Changing an antibody at its interface with CysR

The starting design is an antibody Fv, a pair of heavy and light variable domains, that sits against a patch of strands and loops on its target. That target is the crp-type helix-turn-helix domain of the regulatory protein CysR from Synechococcus elongatus.

Target sequence: RRAEAKLASLLGWIGERFGQPGATGWEIDLRRIPLTHQVIAELSGSTRVTTTRLLGEFRQAGRIHRRDRALIVRYPE

Starting design: VH: QVQLVQSGAEVKKPGASVKVSCKAFGYTFRSYAIHWVRQAPGQGLEWVGWINLGNAITNYAQKFQGRVTMTRDTSISTAYMELSRLRSDDTAVYYCAREDPKTLAFDIWGQGTMVTVSS VL: DIQMTQSPSSVSASVGDRVTIACRASESIGSNLNWYQQRPGKAPQLLIYAASNLHSGVPSRFSGSGSGTDFTLTINSLQPEDFATYYCQQNLNGVSTFGGGTKLEIK

Computed backbone of the complex, before any changes:
């Protein structure tokens, strides 16, 4: 829906501006750019609950990956 | 059948260039990245660099900066690695490998291409 | 760049033995550590990704553990086909690094 599209656009924008390019996606250092679910919700104009659910769906779909200190946001197709 | 098939063995003289190809079968080529990894005789694995097949962004190991170029042709599902100003210590088997974006591991490898550099 | 150190460089063992191979990263990589098996004359094959997850089709006698800087690959009840060279790998920050390899030989 609208919230999903906003979240996807936000993550892509953050990756492009503040991340480093990786082989399959933008790599965001979460120690430098702390993206809590609350912060992401506020930036995308959504609730924390909705944001947490959508991030889970993105992870299952392989659109994002969380690795220790990094969030990987897959390049758009 | 998911696989990567590489071009055949090459024999080159010092100072020449070599271009190795890696053709993908059985999966959506543009959705992945290809890494190149080499292995000199009797030695370990050495990472050369990667290319993202959708957007053509590359990154090369520092050791190869200025000598390696990675490209792809999406119309024939083929990635390429070109190494220039060859010297004898570039003699190695060169592998292409696919990075799985979900696991960040190299889940499919080509069969390898032997490049021999000798005078 | 992150350096990966494997030990031992070689190990001699018998069929049925339990073998443990170590890999150390020069800085924390979390769980972002992969293991590959390479039989003589063949391309490497993925065994384990993200420190402890078995790749599809890999026998359960293989296991991986560790996080941060210290990782191990364990092979329980060695089989004849397990005699090969094993490499660890990190793949973060747009750069990939392999360990020096551990050659597992039949005694």
């Amino acid at each position: 829906r609208r919230a999903e599209a906003k979240l996807a656009s936000l993550l892509g924008w953050i990756g492009e501006r503040f991340g480093q390019p990786g082989a399959t996606g933008w790599e965001i250092d979460l120690r430098r750019i702390p993206l809590t679910h609350q912060v992401i919700a506020e930036l995308s104009g959504s609730t924390r609950v909705t944001t947490t659910r959508l991030l889970g769906e993105f992870r299952q779909a392989g659109r994002i990956h969380r690795r220790d200190r990094a969030l990987i946001v897959r390049y758009p197709e | 059948q998911v696989q990567l098939v590489q071009s055949g063995a090459e024999v080159k003289k010092p100072g020449a260039s070599v271009k190795v190809s890696c053709k993908a079968f059985g999966y959506t080529f543009r959705s992945y990245a290809i890494h190149w990894v080499r292995q000199a005789p009797g030695q370990g694995l050495e990472w050369v660099g990667w290319i993202n097949l959708g957007n053509a962004i590359t990154n090369y190991a520092q050791k190869f900066q200025g000598r390696v170029t990675m490209t792809r042709d999406t119309s024939i599902s083929t990635a390429y690695m070109e190494l220039s100003r060859l010297r004898s210590d570039d003699t190695a088997v060169y592998y292409c490998a696919r990075e799985d974006p979900k696991t960040l591991a190299f889940d499919i490898w080509g069969q390898g291409t032997m490049v021999t550099v000798s005078s | 760049d992150i350096q990966m150190t494997q030990s031992p460089s070689s190990v001699s063992a018998s069929v049925g033995d339990r073998v443990t191979i170590a890999c150390r990263a020069s800085e924390s990589i979390g769980s972002n550590l992969n293991w590959y098996q390479q039989r003589p004359g063949k391309a490497p094959q993925l065994l384990i990704y993200a420190a402890s997850n078995l790749h599809s089709g890999v026998p359960s006698r293989f296991s991986g553990s560790g996080s941060g800087t210290d990782f191990t690959l364990t092979i329980n009840s060695l089989q004849p086909e397990d005699f090969a060279t094993y490499y660890c790998q990190q793949n973060l920050n747009g750069v990939s690094t392999f360990g020096g390899g551990t050659k597992l030989e039949i005694k």

Residues are numbered sequentially along each chain, not by an antibody scheme. None of these antibodies has been made or tested, so every structure and outcome is a computed prediction.

The heavy chain supplies most of the interface. Heavy Ala33, Trp50 and Asn52 gather around target Ala23, while heavy Asn52 and Ile57 rest against target Tyr75. The third heavy binding loop, CDR-H3, reaches across target Thr24, His65 and Arg67. The light chain adds hydrogen bonds to target Glu27, Arg67 and Asp68. Each trial alters the best design so far, called the template, and is judged against it.

The first trial makes two changes, heavy Asn55 to Ser and heavy Leu104 to Ala. Asn55, in CDR-H2, only grazes target Tyr75, while Leu104, in CDR-H3, lies against target Arg67 and Ile72. Together they are predicted to improve binding greatly, and both enter the template. Ser55 now packs against Tyr75, and Ala104 keeps Arg67 but gives up Ile72. Target Arg67 trades its hydrogen bonds with heavy Thr103 and light Asn32 for a salt bridge with heavy Glu99 and a backbone hydrogen bond with heavy Pro101. Heavy Arg30 also gains a salt bridge to target Glu77, while heavy Trp50 leaves target Pro21. The smaller side chain at 104 may let Arg67 settle into the loop, but neither change can be credited alone.

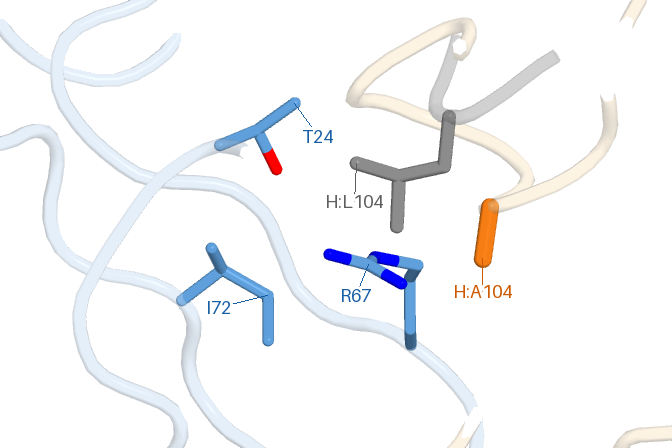
Heavy Leu104 to Ala beside target Thr24, Arg67 and Ile72, with the old side chain in gray, the new one in orange and target residues in blue. Only one of the repeated predictions is pictured each time, with dashes for its possible hydrogen bonds; the description keeps to bonds found in a majority of the models.

The second trial changes heavy Lys102 to Glu, reversing the charge of a CDR-H3 residue that leans on target His65. This is predicted to be slightly helpful, and it is carried forward. The glutamate stays against His65 and adds a hydrogen bond to it. The benefit could come from that bond, or simply from removing a positive charge near a target strand that carries Arg66 and Arg67.

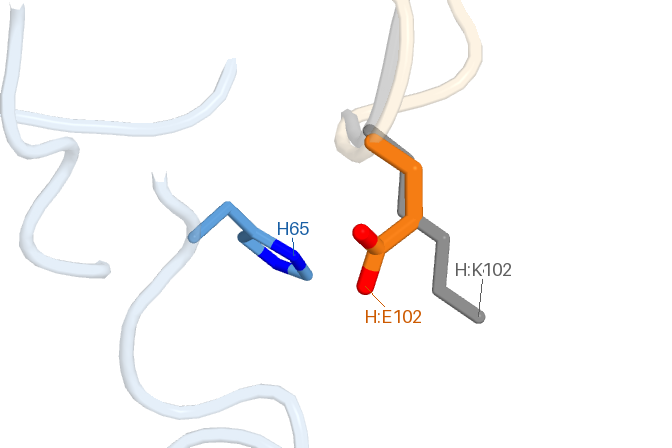
Heavy Lys102 to Glu, shown with target His65.

The third trial changes heavy Ser31 to Gly in CDR-H1, where the serine makes only faint contact with target Arg74. The change is predicted to impair binding, so the serine stays. Gly31 forms a backbone hydrogen bond to Arg74, and CDR-H3 picks up contacts too, but heavy Arg30 swaps its salt bridge with target Glu77 for a hydrogen bond, and heavy Asn52 and Ser55 come away from target Tyr75. This mixed exchange does not settle the cause. One possibility is that glycine, with its greater backbone freedom, leaves the loop less well organized.

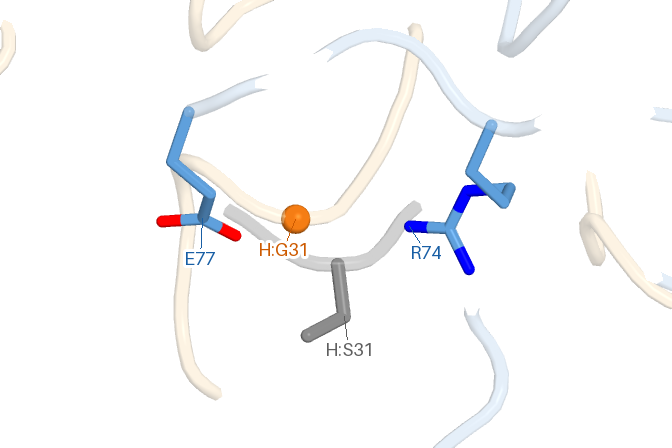
Heavy Ser31 to Gly, with target Arg74 and Glu77.

In the fourth trial the change is heavy Glu102 to Ser, replacing the side chain that rests on target His65 and hydrogen-bonds to it. Predicted binding is about the same, and the template keeps Glu102. Serine merely brushes target His65 and Arg67. Since so little contact does as well, the earlier small gain probably owes more to losing lysine than to the new hydrogen bond.

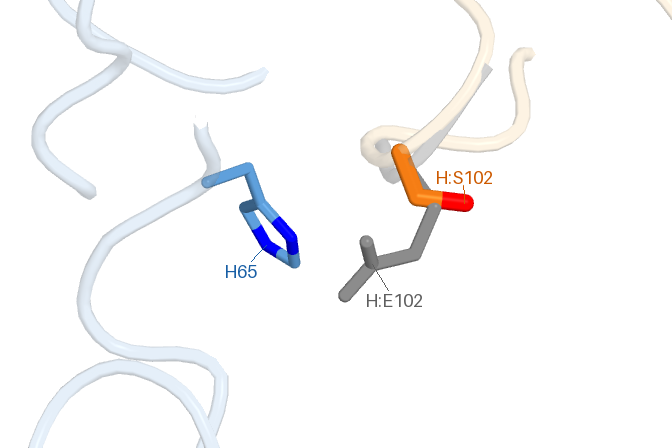
Heavy Glu102 to Ser, next to target His65.

The fifth trial changes light Asn93 to Trp in CDR-L3. The asparagine touches target Gln20 and makes a backbone hydrogen bond to target Glu27. The swap is predicted to be harmless but no real help, and it is not kept. Tryptophan preserves that bond and spreads over target Gln20, Glu27, Ile28, Asp29 and Ala70, so touching more surface is not enough in itself. The heavy chain also shifts, gaining contacts with target Arg74 and Arg67 while losing the Glu77 salt bridge and some packing on Tyr75. Those same losses appear with heavy Gly31, which suggests they do not alone explain that result.

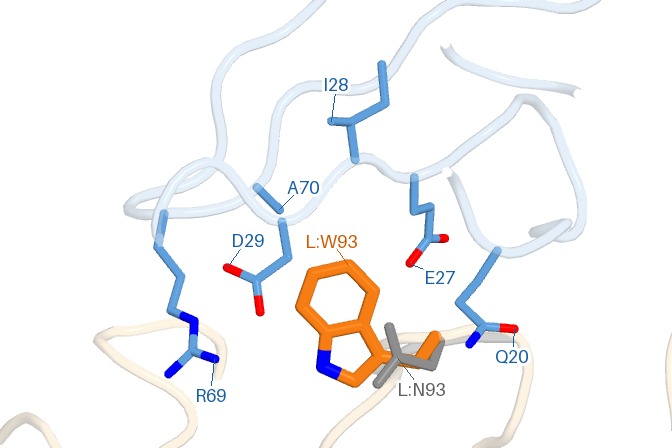
Light Asn93 to Trp among target Gln20, Glu27, Ile28, Asp29, Arg69 and Ala70.

The sixth trial changes its neighbor, light Leu92 to Lys. The leucine is only just in reach of target Glu27. Binding is predicted to be essentially unchanged, and the template stands. Despite their opposite charges, the lysine forms no salt bridge with Glu27 and remains at the margin. Light Ser31 loses a backbone hydrogen bond to target Asp68, apparently at little cost.

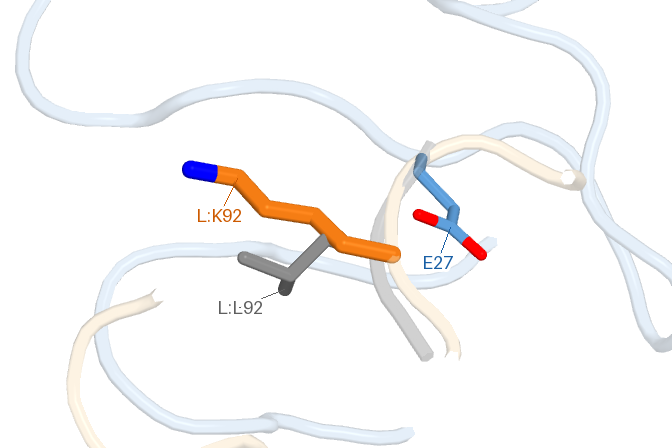
Light Leu92 to Lys, shown with target Glu27.

The seventh trial pairs heavy Glu102 to Leu with light Asn93 to Lys. In the template, Glu102 engages target His65, and Asn93 meets target Gln20 and Glu27. The pair is predicted to be harmful and is dropped. Lys93 keeps the asparagine's contacts, while Leu102 lies on His65 without the hydrogen bond. Heavy Pro101 exchanges its packing on His65 for a backbone hydrogen bond, heavy Ser55 leaves target Tyr75, and heavy Glu99 loses its salt bridge to target Arg67. That broken bridge is a plausible cause, though the blame cannot be assigned to either change.

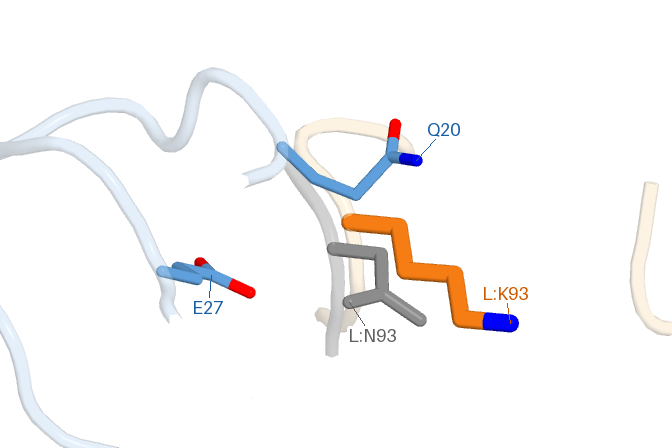
Light Asn93 to Lys, with target Gln20 and Glu27.

The eighth trial changes heavy Ile57 to Arg in CDR-H2, where the isoleucine sits against target Tyr75. Arginine is predicted to improve binding and joins the template. It holds on to Tyr75 and also reaches target Trp26. A long side chain ending in a flat, positively charged group often lies well against aromatic rings, which may be why it suits this spot.

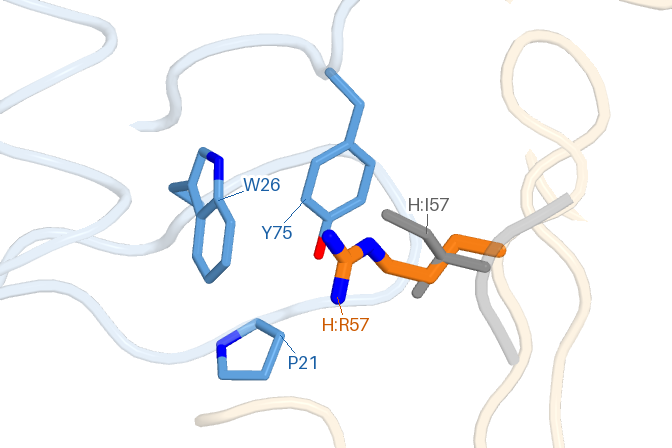
Heavy Ile57 to Arg beside target Pro21, Trp26 and Tyr75.

The ninth trial changes light Asn93 to Arg, again replacing the residue that meets target Gln20 and Glu27. The predicted effect is neutral, so Asn93 remains. Arginine makes the same contacts, as might be expected where the hydrogen bond runs through the backbone. Elsewhere light Asn32 gains a hydrogen bond to target Asp68, heavy His35 slips off target Ala23, and heavy Glu102 loses its bond to target His65, another hint that this bond matters little.

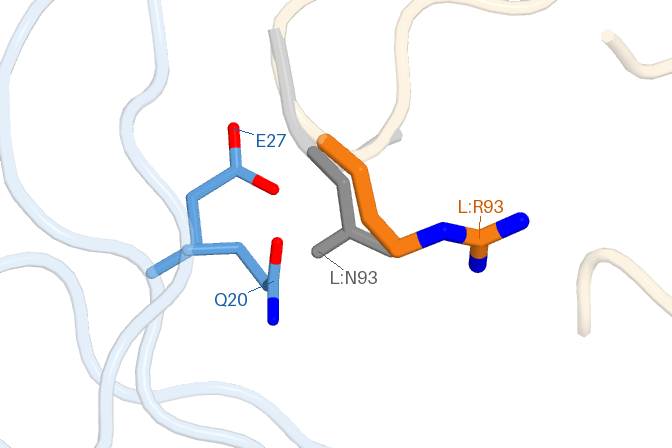
Light Asn93 to Arg, next to target Gln20 and Glu27.

The tenth trial changes heavy Trp50 to Leu. This CDR-H2 tryptophan lies against target Gly22 and Ala23. The change is predicted to impair binding severely and is discarded. The antibody takes up a different pose, with Leu50 against target Gln60. Glycine and alanine leave the target's backbone accessible to a broad, flat ring, and the smaller, branched leucine probably cannot cover that surface well enough to hold the original arrangement.

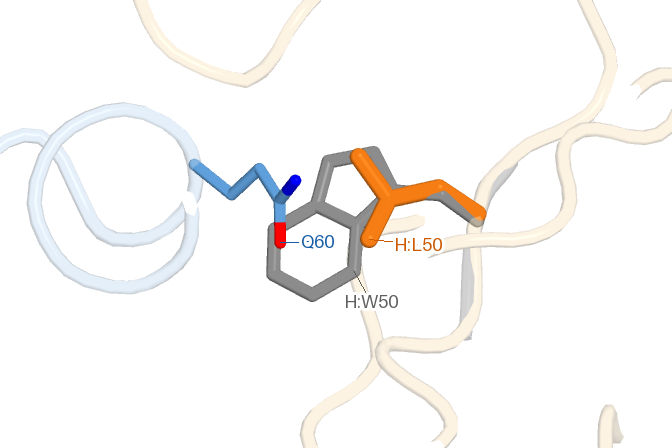
Heavy Trp50 to Leu with target Gln60, the old binder laid onto the new pose.

In the eleventh trial the change is light Leu92 to Thr, at the position that skims target Glu27. It is predicted to leave binding much as it is, and it is not adopted. Threonine hardly reaches Glu27 either. Heavy Arg30 comes close to the like-charged target Arg74, and heavy Arg57 loses touch with target Trp26, so the advantage of Arg57 may not rest on that particular contact.

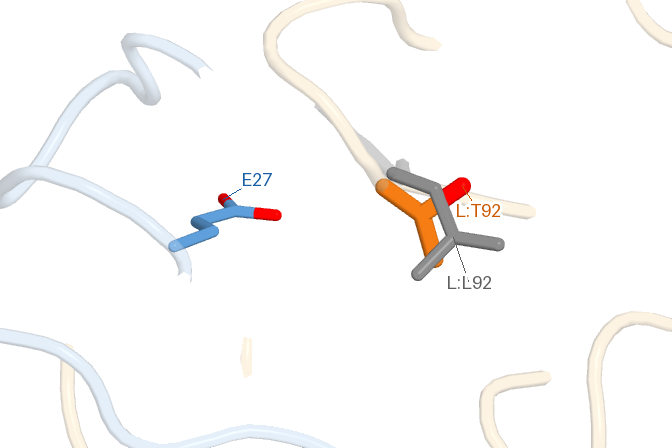
Light Leu92 to Thr, shown with target Glu27.

The twelfth trial changes heavy Asn52 to Leu in CDR-H2. The asparagine hydrogen-bonds to the backbone of target Ala23 and rests against target Tyr75. This is predicted to be very harmful, and the template keeps Asn52. The antibody can no longer be placed on the target with confidence, so there are no new contacts to trust. Leucine is close to asparagine in size but has no amide, which points to the lost hydrogen bond as the likely cause.

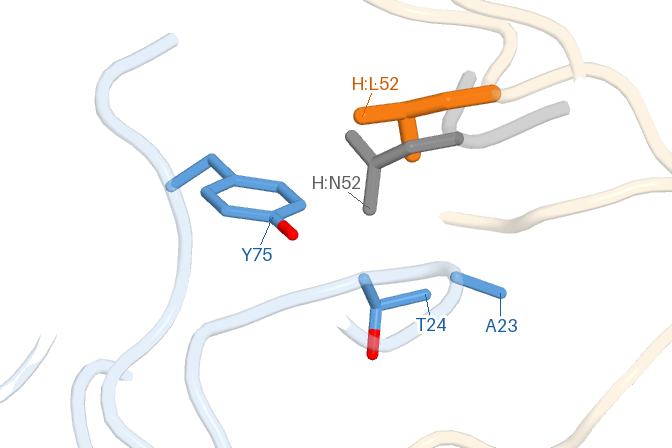
Heavy Asn52 to Leu, with target Ala23, Thr24 and Tyr75.

The thirteenth trial combines heavy Arg30 to Tyr with light Asn93 to Tyr. In the current template Arg30, in CDR-H1, makes a backbone hydrogen bond to target Arg74, and Asn93 still meets target Gln20 and Glu27. The combination is predicted to impair binding, and neither change is kept. Tyr30 lacks that bond and only grazes target Arg74 and Glu77. Tyr93 retains the old contacts and adds packing on Glu27, while light Asn32 gains a hydrogen bond to target Asp68. Since light 93 tolerates Trp and Arg, suspicion falls on heavy 30, but no variant isolates it.

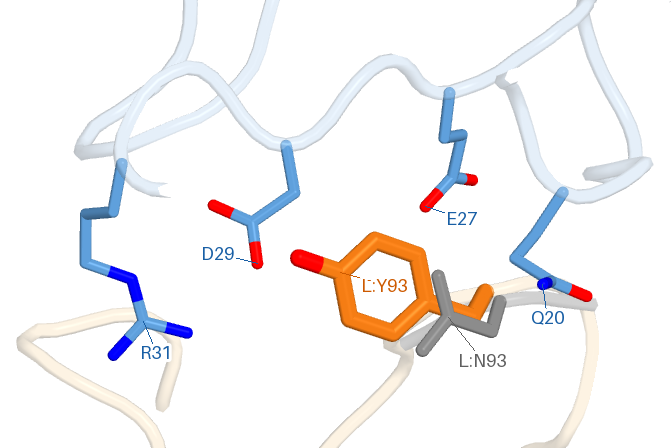
Light Asn93 to Tyr among target Gln20, Glu27, Asp29 and Arg31.

The fourteenth trial changes heavy Ala104 to Ser, adding a hydroxyl to the residue beside target Arg67. Serine is predicted to be harmless, with no gain to earn it a place in the template. It sits against Arg67 as alanine does, suggesting that a small side chain here can be either polar or nonpolar.

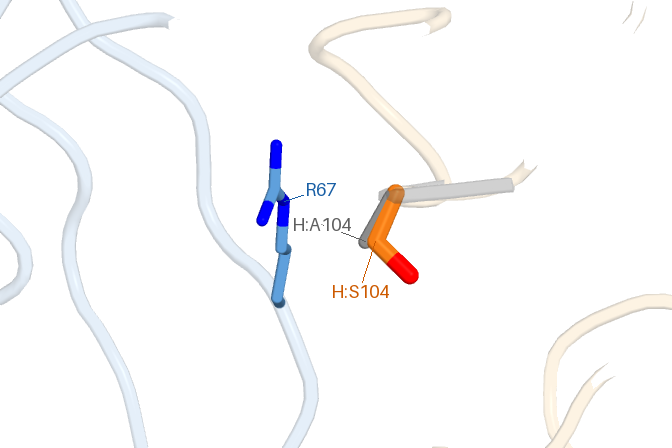
Heavy Ala104 to Ser, next to target Arg67.

The fifteenth trial changes heavy Asn52 to Met, putting a flexible side chain where the amide bonds to target Ala23 and touches target Tyr75. Binding is predicted to be greatly impaired, and the change is set aside. No reliable pose emerges. Like leucine, methionine cannot reproduce the amide's hydrogen bonding, which strengthens the inference that nonpolar packing is no substitute here.

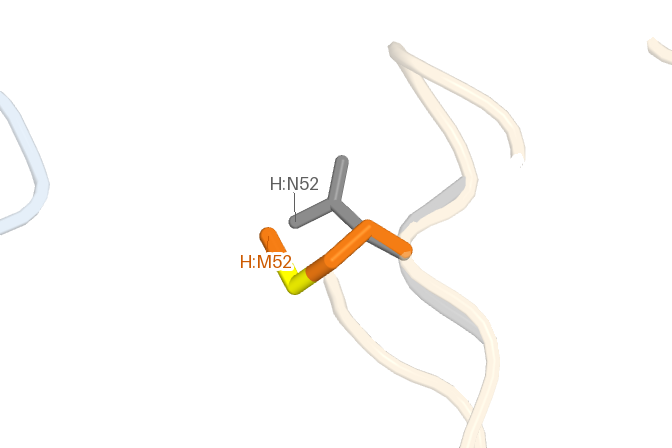
Heavy Asn52 to Met, with the old binder laid onto the new pose.

The sixteenth trial joins heavy His35 to Phe with heavy Trp50 to Ser. His35, in CDR-H1, touches target Ala23, and Trp50 covers target Gly22 and Ala23. The pair is predicted to be severely harmful, and the template is left as it is. Where this variant would sit is uncertain. Losing the tryptophan ring could be enough, given the result with Leu50, so the effect of Phe35 itself is unknown.

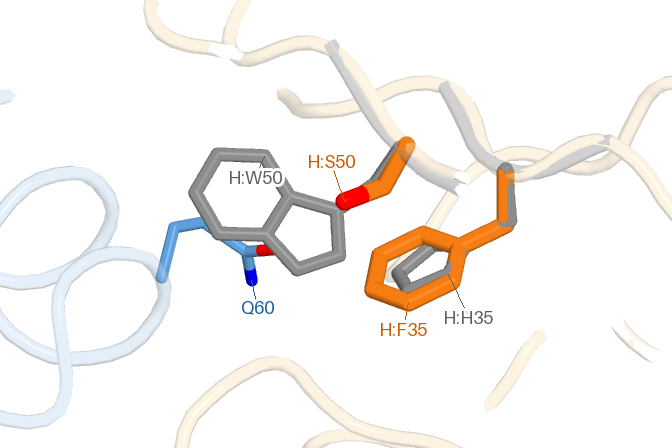
Heavy Trp50 to Ser and heavy His35 to Phe with target Gln60, the old binder laid onto the new pose.

The best design overall is the template from the eighth trial, which is predicted to bind far better than the start and has a confidently modelled interface. Its changes are all in the heavy chain: Asn55 to Ser, Ile57 to Arg, Lys102 to Glu and Leu104 to Ala.

Final design: VH: QVQLVQSGAEVKKPGASVKVSCKAFGYTFRSYAIHWVRQAPGQGLEWVGWINLGSARTNYAQKFQGRVTMTRDTSISTAYMELSRLRSDDTAVYYCAREDPETAAFDIWGQGTMVTVSS VL: DIQMTQSPSSVSASVGDRVTIACRASESIGSNLNWYQQRPGKAPQLLIYAASNLHSGVPSRFSGSGSGTDFTLTINSLQPEDFATYYCQQNLNGVSTFGGGTKLEIK

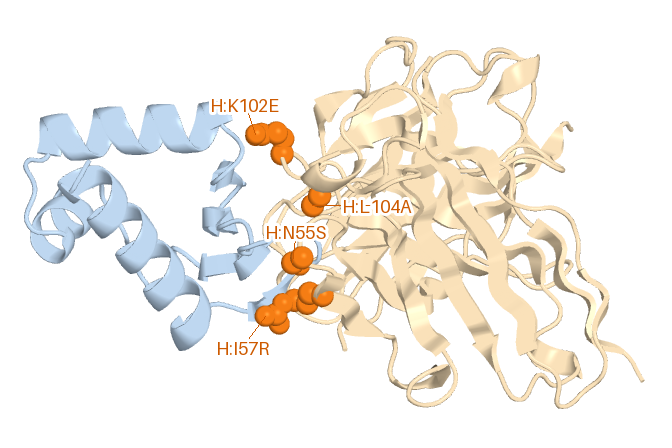
The whole final complex, with the target in pale blue, the binder in pale orange and the side chains that differ from the start as orange spheres.

Above all, the predictions favor a close fit around target Gly22 and Ala23, with a broad aromatic ring at heavy 50 and an asparagine at heavy 52 to bond with the target's backbone. Beside target Tyr75 and Trp26 they favor arginine at heavy 57. They also favor small residues at heavy 55 and 104, a gain seen only as a pair, with heavy Glu99 and Pro101 engaging target Arg67. At heavy 102, glutamate has a slight edge over lysine, and serine does about as well as glutamate.

Light 92 and 93 accept varied single changes without predicted benefit, even when a larger side chain touches more of the target. The predictions argue against glycine at heavy 31, against heavy Leu102 combined with light Lys93, and against paired tyrosines at heavy 30 and light 93. They argue most strongly against shrinking heavy Trp50 or replacing heavy Asn52 with a nonpolar side chain.